# Designing a Minibinder Against a DUF669 Domain Protein

The target is a DUF669 domain-containing protein from Pseudomonadota, and the binder is a 69-residue minibinder.

Target sequence: MSGPWNDFNSAQSNTNVIPKGTLAKVRLTLRPGGFDDPSQGWTGGWARRATTGAVYLDAEYTVLEGPYARRKIWSLIGLYSPKGPDWANMGRGLIRGILNSARGVSDKDNSPEAQARRRINGFGDLDGVEFIARIDIGTDTNGEDKNEIRAAVTPDHRDYAALMGTVAPQFATAPAQGHAPQQSATATQPSQPASAPGAAGRPSWAQ

Starting binder sequence: MDAEALVDALSDYVLEVGELSKAAADLREQLLEALEQGKLTRENVRRRFTRNGFAEYLPEVDEIIDAYS

Predicted structure:
């Protein structure tokens, strides 16, 4: 057997966590919490209210493709905290990023069409959506590593189109076969990645 | 047994008694991971509650597990 027997740098790590910074296509699933507040427009029983008065979405993210397919990550997406607005602001920022990623919207696009794509009719619209996540490594209370969703990756990122596995998301209505030549129009290049608040897996209420 | 219903009940319980603390959220994730690995057993659940500082709740945890046995 050739190669240095005493050099283990090529050996694969035995860690169970997805490496920090991994970009992956994930599916968001919400576990219904049974809480409604029609005065806020919260219906359908998707939210959960804790005894503390905090309100959140119970999220599961399943990796769909690549070497980490079927891996799952969980988080609580803050909607309200009695301690102040930070948790809800982080949650809304994450949801904004998820909608941008899932619906092919640049974070810098403020057109009426982009604004419409950042609206939902209820939290059930988030259940089952697919988007590109940036996955990070956090530490649990026992000091052990765990994965977290850091942010959603939008069309502003150079790798977005390849990770979504499509031609440019919403110009897919103009397929490459428009006429005789095999090669036709190029996909629209997305602009800069969206800046999003911290990952949903780091709830501010846990301070 | 209905393991998904069990983990849902345990997850709801831990978030309630832990008042959404980081330790409660971490324990919830460990229970969900145990379900995914096919390791949602009484012994493993009790160990996870104990390790995360929730040993005082083990009598109710046992009752929840019994309900799905």
């Amino acid at each position: 057997m050739s190669g240095p027997w005493n050099d283990f740098n090529s050996a694969q790590s035995n860690t169970n966590v997805i490496p920090k910074g991994t970009l992956a296509k994930v599916r968001l699933t919400l576990r219904p919490g049974g809480f409604d507040d029609p005065s806020q427009g919260w219906t359908g029983g998707w939210a959960r209210r804790a005894t503390t008065g905090a309100v959140y979405l119970d999220a599961e993210y399943t990796v769909l493709e690549g070497p980490y397919a079927r891996r799952k990550i969980w988080s609580l997406i803050g909607l309200y905290s009695p301690k102040g607005p930070d948790w809800a602001n982080m949650g809304r920022g994450l949801i904004r990023g998820i909608l941008n990623s899932a619906r092919g919207v640049s974070d810098k696009d403020n057109s009426p069409e982009a604004q419409a794509r950042r609206r939902i009719n209820g939290f059930g619209d988030l259940d089952g959506v697919e988007f590109i996540a940036r996955i990070d490594i956090g530490t649990d209370t026992n000091g052990e590593d765990k994965n977290e969703i850091r942010a959603a990756v939008t069309p502003d990122h150079r790798d977005y189109a390849a990770l979504m596995g499509t031609v440019a998301p919403q110009f897919a209505t103009a397929p490459a076969q428009g006429h005789a030549p095999q090669q036709s129009a190029t996909a629209t290049q997305p602009s800069q990645p969206a800046s999003a608040p911290g990952a949903a897996g780091r709830p501010s209420w846990a301070q | 047994m209905d393991a998904e219903a069990l983990v849902d009940a345990l997850s709801d319980y831990v978030l309630e008694v832990g008042e959404l603390s980081k330790a409660a959220a971490d324990l919830r994730e460990q229970l969900l991971e145990a379900l995914e690995q096919g390791k949602l057993t009484r012994e493993n659940v009790r160990r996870r509650f104990t390790r995360n500082g929730f040993a005082e709740y083990l009598p109710e945890v046992d009752e929840i597990i019994d309900a799905y046995s």

Every structure and every binding effect described here was computed by a structure prediction model; nothing was measured.

The target site is mostly β-strand, with loops at its edge. It mixes positive residues (R31, R48, K72, K146), negative ones (D58, D140), a nonpolar and aromatic stretch (A50, Y56, W74, L76) and several threonines. The binder covers it mainly with helix 1, helix 2 and the loop between them. Each variant below is compared with the current lead, the best design up to that point.

## 1. R28->F, L32->Y and E33->R

All three positions lie on helix 2. In the starting design, R28 forms a salt bridge with the target's D58, while L32 and E33 rest against W74. The variant swaps in two aromatics and reverses a charge.

Computed binding goes down sharply, and the starting design remains the lead. The model finds no dependable placement for the new side chains. One likely factor is that F28 cannot pair with D58, though the three mutations can't be separated.

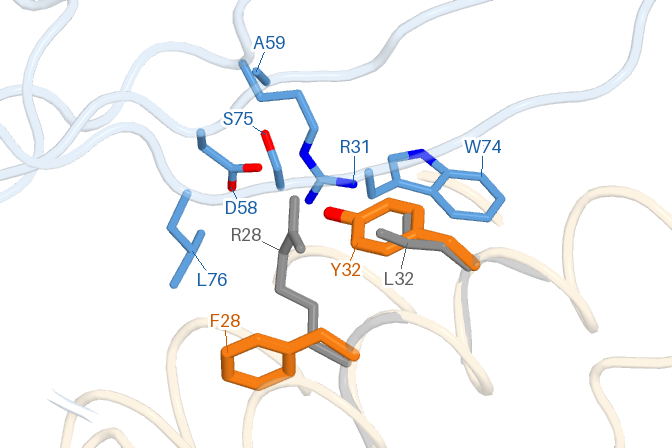
Binder mutations R28->F and L32->Y laid onto the earlier pose, near target residues D58, W74 and L76, with old side chains gray, new ones orange and target residues blue. Dashes in these pictures mark polar contacts in a single prediction; some don't hold up in repeat predictions, and the text doesn't count them.

## 2. E16->D

E16, on helix 1, sits against the target's T51. Aspartate keeps the negative charge on a shorter side chain.

This variant scores above the starting design and becomes the current lead. D16 now hydrogen-bonds to T51, while A25 loses its contact with W205. The shorter acid may simply suit the small, polar threonine better.

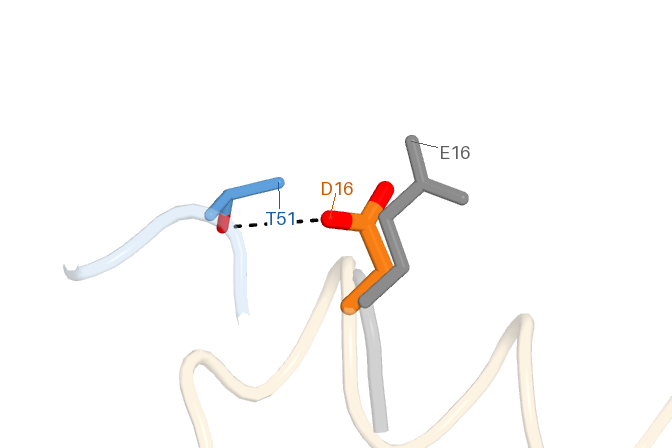
Binder mutation E16->D beside target residue T51.

## 3. R28->Y

R28 pairs with D58 and also lies against L76. Here tyrosine replaces it, with nothing else changed.

The mutation is predicted to be very harmful, so R28 stays. The binder no longer has a reliable modelled position. Tyrosine could cover L76, but it has no positive charge to offer D58, which is the probable problem.

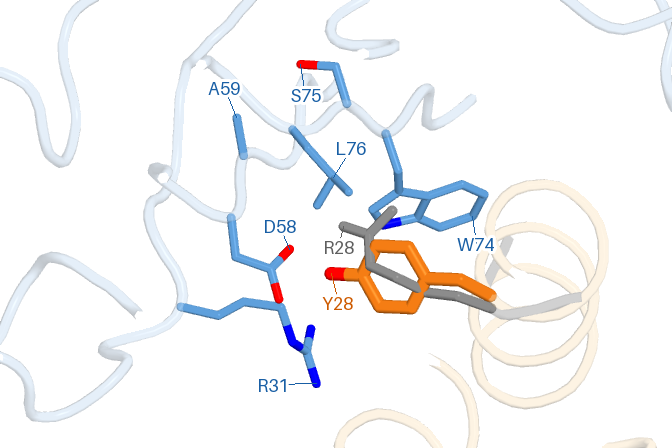
Binder mutation R28->Y laid onto the earlier pose, near target residues D58, W74 and L76.

## 4. D8->G and K22->W

On helix 1, D8 forms a salt bridge with R31. At the start of helix 2, K22 hydrogen-bonds to the backbone of T139 and lies against T141, despite having the like-charged K146 nearby. Glycine removes the first side chain; tryptophan makes the second large and aromatic.

There is a large predicted loss, and the lead is unchanged. Neither new residue gets a trustworthy set of contacts. Glycine certainly can't replace the charge facing R31, but the pair doesn't show which mutation matters more.

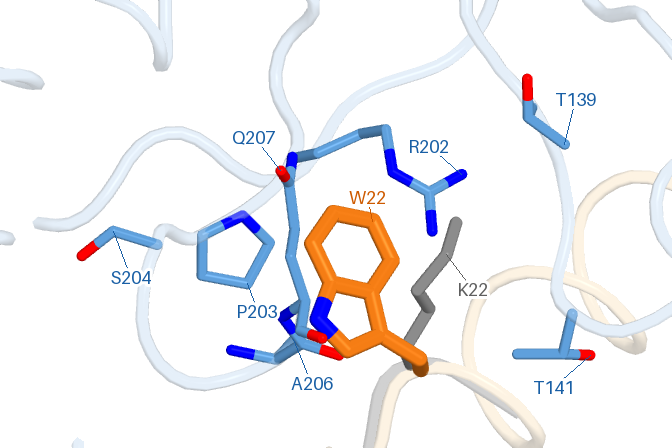
Binder mutation K22->W laid onto the earlier pose, near target residues T139, T141 and R202.

## 5. L20->D

L20, in the loop between helices 1 and 2, packs against A50 and Y56. Aspartate puts a charge there.

Computed binding falls far below the current lead, and L20 is kept. The whole pose shifts: D20 ends up against A54 and W87, L15 picks up R48 and Y56, and N52 loses its hydrogen bond to N142. A charged side chain is probably a poor match for this largely nonpolar pocket.

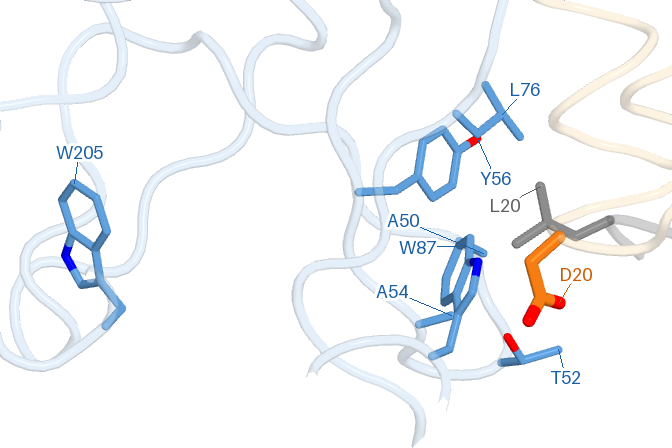
Binder mutation L20->D near target residues A50, A54, Y56 and W87.

## 6. V7->E, A23->V and D26->N

V7 only grazes R31, and A23 sits against T141. D26 does much more: it packs on D140, hydrogen-bonds to T141 through both side chain and backbone of that residue, and forms a salt bridge with K146.

The predicted effect is strongly negative, and none of the three is carried forward. The interface is no longer modelled with confidence. Asparagine is neutral, so losing the charge opposite K146 may contribute, but the trio leaves this unproven.

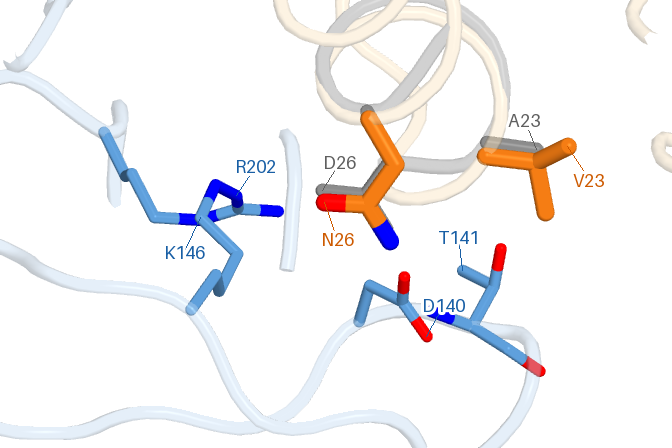
Binder mutations A23->V and D26->N laid onto the earlier pose, near target residues D140, T141 and K146.

## 7. D12->Q, D26->V and R28->F

D12 forms a salt bridge with R48, D26 serves T141 and K146, and R28 pairs with D58. All three charged residues become neutral.

The variant scores far below the current lead, which stands. No contacts can be assigned with confidence. Three charge pairings are given up at once, a plausible cause, although their separate shares are unknown.

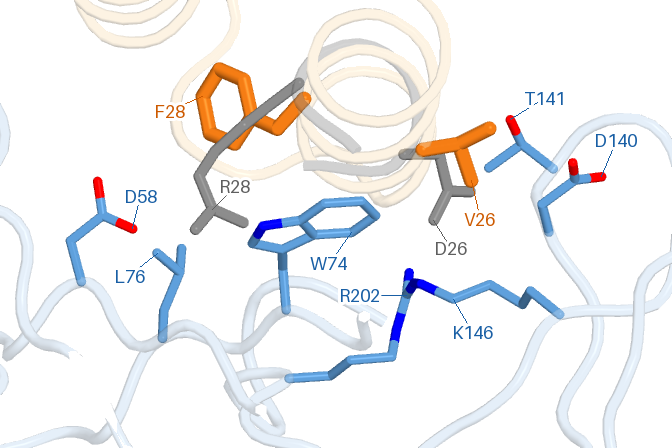
Binder mutations D26->V and R28->F laid onto the earlier pose, near target residues D58, T141 and K146.

## 8. L15->F and D26->E

L15, on helix 1, packs on L76. D26 holds its place beside D140, T141 and K146. Both mutations are conservative: one nonpolar residue for another, one acid for another.

Even so, a large drop in computed binding follows, and both are discarded. F15 touches Y56 as well as L76, and E26 keeps its hydrogen bonds to T141. The salt bridge with K146 is gone, however, and E26's charge sits near the like-charged D140. That may explain part of the loss, but F15 can't be ruled out.

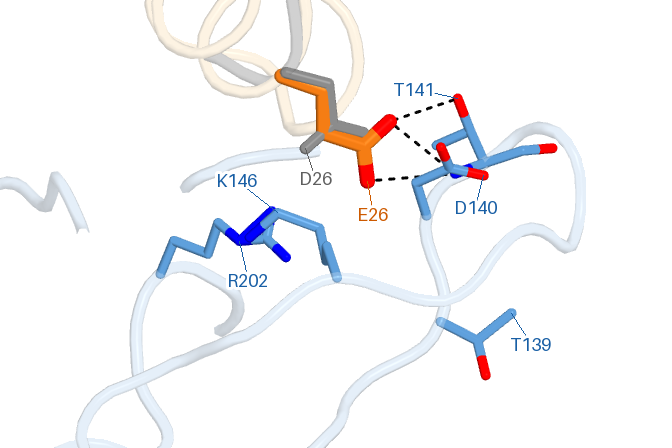
Binder mutation D26->E near target residues D140, T141 and K146.

## 9. K39->Y

K39 lies in the loop after helix 2 and has no steady contact with the target. Tyrosine offers an aromatic surface instead.

The mutation is predicted to be harmless, with computed binding about level, and the lead keeps K39. Y39 does reach R202 and P203, while E36 loses its contact with W74. One contact gained against one lost may account for the flat result.

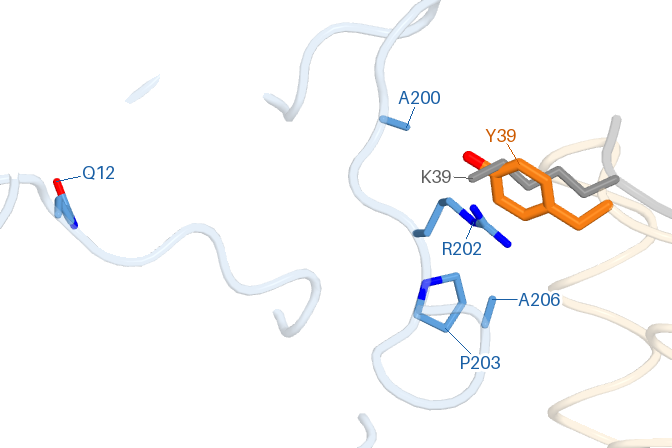
Binder mutation K39->Y near target residues R202 and P203.

## 10. R28->M, E33->Q and E36->Q

These helix 2 residues face D58, W74 and K72 respectively: R28 and E36 through salt bridges, E33 through packing. E36 also touches W74. All three replacements are uncharged.

Computed binding goes down by a wide margin, so the lead is unchanged. The modelled interface becomes unreliable. Methionine can't pair with D58, nor can neutral glutamine form a salt bridge with K72; either loss could matter.

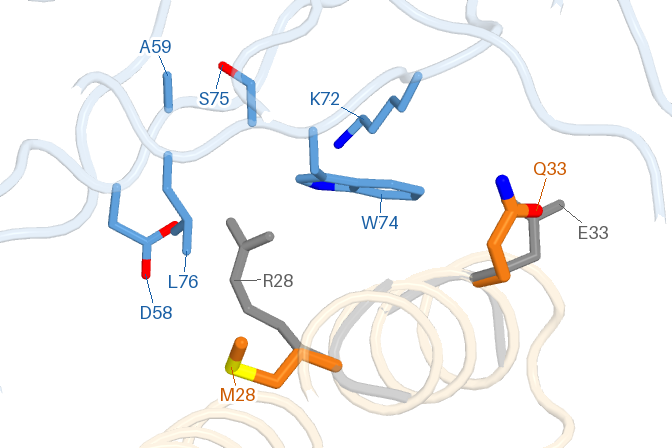
Binder mutations R28->M and E33->Q laid onto the earlier pose, near target residues D58, W74 and L76.

## 11. L20->G

L20 again, still packed on A50 and Y56. Glycine removes the side chain without adding a charge.

A large predicted loss results, and leucine stays. G20 has no steady contact with the target, and the pose shifts. The likely reason is the missing nonpolar bulk, perhaps along with extra flexibility in the loop.

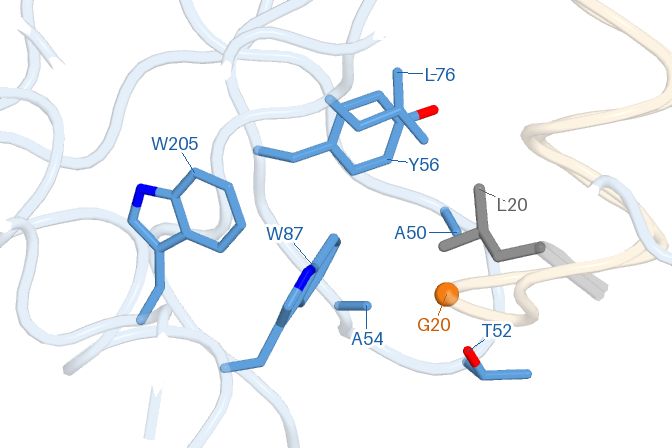
Binder mutation L20->G near target residues A50, Y56 and W87.

## 12. E36->K

E36 packs on K72 and W74 and forms a salt bridge with K72. Lysine reverses its charge, and this is the only mutation.

The predicted effect is severely negative, and E36 remains. The model gives no firm placement. Lysine facing lysine should repel, which fits the result well.

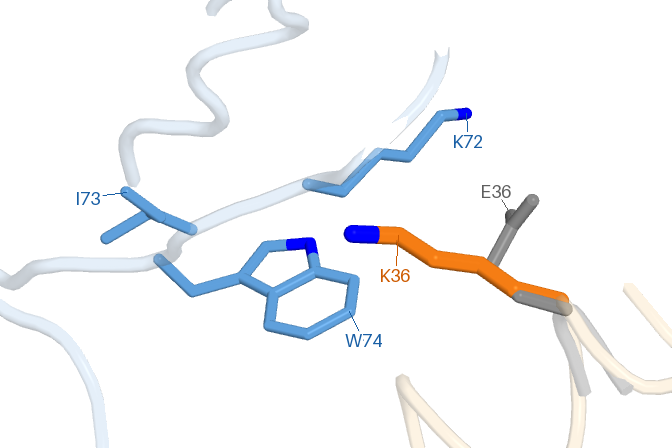
Binder mutation E36->K laid onto the earlier pose, near target residues K72 and W74.

## 13. E4->Y and E19->R

E4, near the start of helix 1, has no steady contact. E19, in the first loop, sits against T52.

The pair scores far below the current lead and is dropped. Its interface can't be read with confidence, so the contacts don't explain the result or show which mutation is responsible.

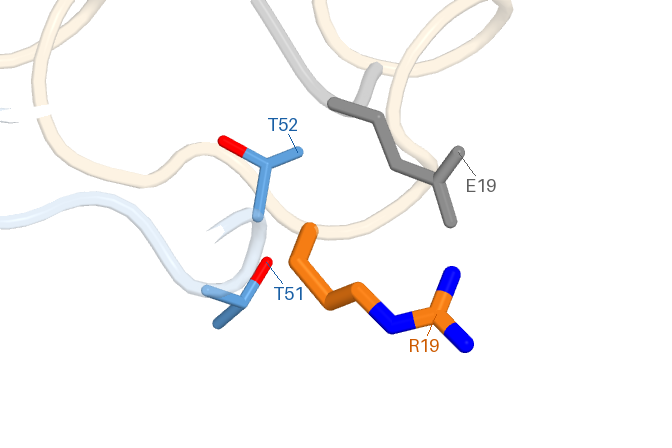
Binder mutation E19->R laid onto the earlier pose, near target residues T51 and T52.

## 14. D26->S and Q30->K

D26 has its usual role at D140, T141 and K146, while Q30 only brushes D140 and N142. Serine is small and neutral; lysine brings a positive charge towards D140.

Computed binding drops steeply, and neither mutation is kept. K30 does form a salt bridge with D140, but S26 is left with only faint contact with D140 and T141. The new charge pair apparently doesn't make up for what D26 supplied.

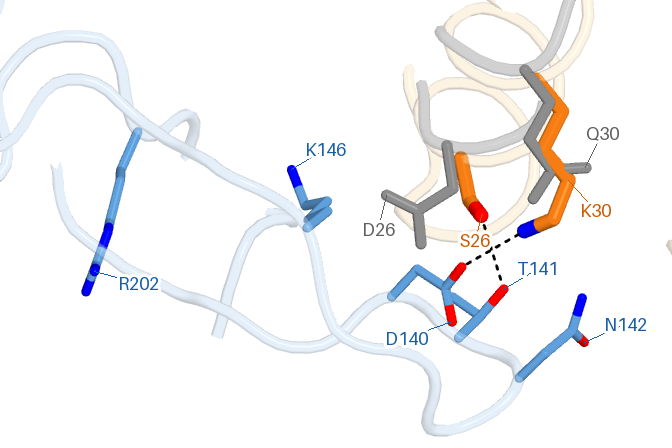
Binder mutations D26->S and Q30->K near target residues D140, T141 and K146.

## 15. D12->W, D16->S and E36->L

In the current lead, D12 pairs with R48, D16 hydrogen-bonds to T51, and E36 pairs with K72. The variant removes all three negative charges.

It is predicted to be very harmful, and the lead stands. None of the new residues has a dependable position. Neither tryptophan nor leucine can answer the positive charges of R48 and K72, a reasonable though untested explanation.

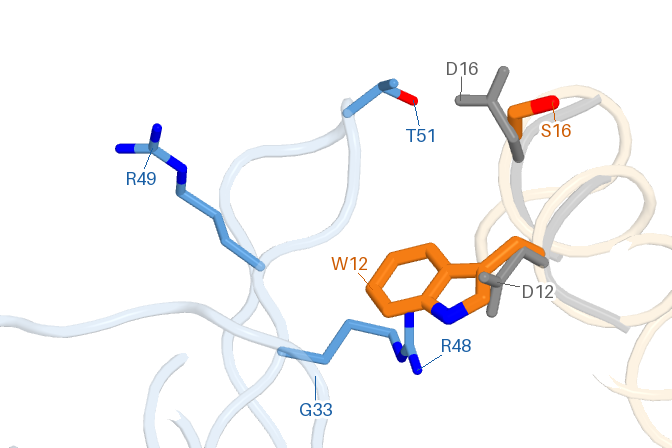
Binder mutations D12->W and D16->S laid onto the earlier pose, near target residues R48 and T51.

## 16. D12->Q and E36->D

The same two contacts are tested more gently. D12 has its salt bridge with R48, and E36 its salt bridge with K72 and packing on W74. Glutamine is neutral but polar; aspartate is a shorter acid.

Computed binding goes up, and this variant becomes the current lead. Q12 hydrogen-bonds to R48, and D36 keeps all of E36's contacts. E4 now forms a salt bridge with R31, and L32 touches R31 too, while L20 loses Y56. Both new residues still suit a positive partner, but the gain can't be assigned to either.

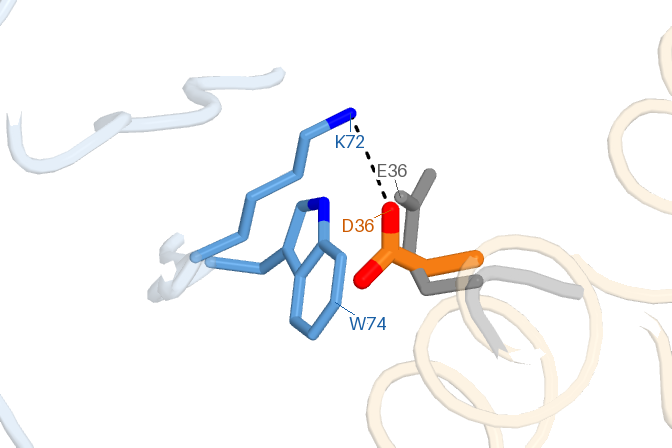
Binder mutation E36->D near target residues K72 and W74.

## 17. L20->T, K22->T and R51->T

L20 packs on A50. K22 hydrogen-bonds to the backbone of T139 and lies against D140 and T141. R51, on helix 3, forms a salt bridge with E144. Threonine replaces all three.

The variant falls far short of the current lead and is set aside. Its predicted contacts aren't reliable. Threonine is smaller and more polar than leucine and lacks the positive charge of lysine and arginine, so several losses may combine.

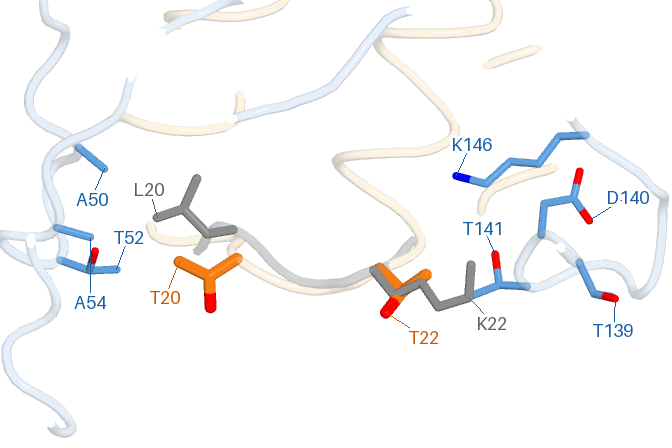
Binder mutations L20->T and K22->T laid onto the earlier pose, near target residues A50, T139 and T141.

## 18. Q12->N, R28->K and E33->Q

Q12 hydrogen-bonds to R48, R28 pairs with D58 and packs on L76, and E33 rests on W74. The changes are a shorter amide, a different positive residue and the loss of a negative charge.

There is a predicted gain, and the variant replaces the lead. N12 keeps the hydrogen bond and also packs on R48. K28 and Q33 retain their predecessors' contacts, D16 gains a salt bridge with R48, and D36 loses W74. Preserving the charge opposite D58 probably helps the trio hold, but no single mutation can be credited.

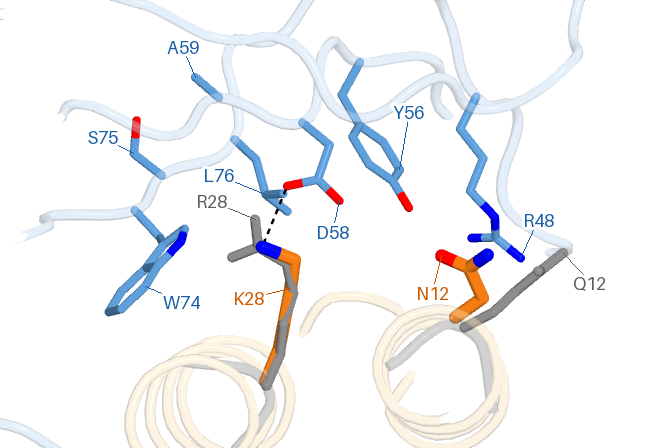
Binder mutations Q12->N and R28->K near target residues R48, D58 and L76.

## The final design

The last variant is the overall best, with computed binding far above the starting design. It carries D12->N, E16->D, R28->K, E33->Q and E36->D.

Final binder sequence: MDAEALVDALSNYVLDVGELSKAAADLKEQLLQALDQGKLTRENVRRRFTRNGFAEYLPEVDEIIDAYS

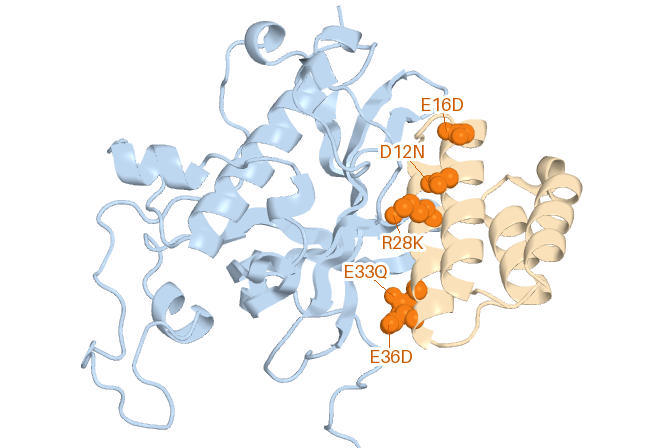
The whole final complex, with the target pale blue, the binder pale orange and the side chains that differ from the start shown as orange spheres.

## What this target wants from a binder

The predictions favor matching charge along the site. Position 28 should be positive to face D58: arginine and lysine both appear in leads, while tyrosine alone is strongly unfavorable, and phenylalanine and methionine occur only in failing combinations. Position 36 should be acidic to face K72. Lysine there fails by itself; glutamine and leucine fail in company.

Position 26 favors aspartate, which reaches both T141 and K146. Asparagine, valine, glutamate and serine all accompany large losses, though never alone. At position 16, aspartate beats glutamate beside T51 in a direct comparison. Position 12 needs a polar side chain for R48, and asparagine serves in the final design, but its own contribution is unresolved.

Position 20 wants leucine's nonpolar bulk: aspartate and glycine each fail alone. L15 and L32 add nonpolar contacts at L76 and W74, where Q33 is also accommodated. D8 facing R31 and K22 at T139 look worth keeping, on the weaker evidence of combined mutations.

What to avoid, then, is a positive charge facing K72, an uncharged residue facing D58, and a charge or a gap in the leucine pocket. Shape matters as well as charge: small changes that keep a contact's character account for every predicted improvement here, yet D26->E shows that even a similar residue can come with a large loss.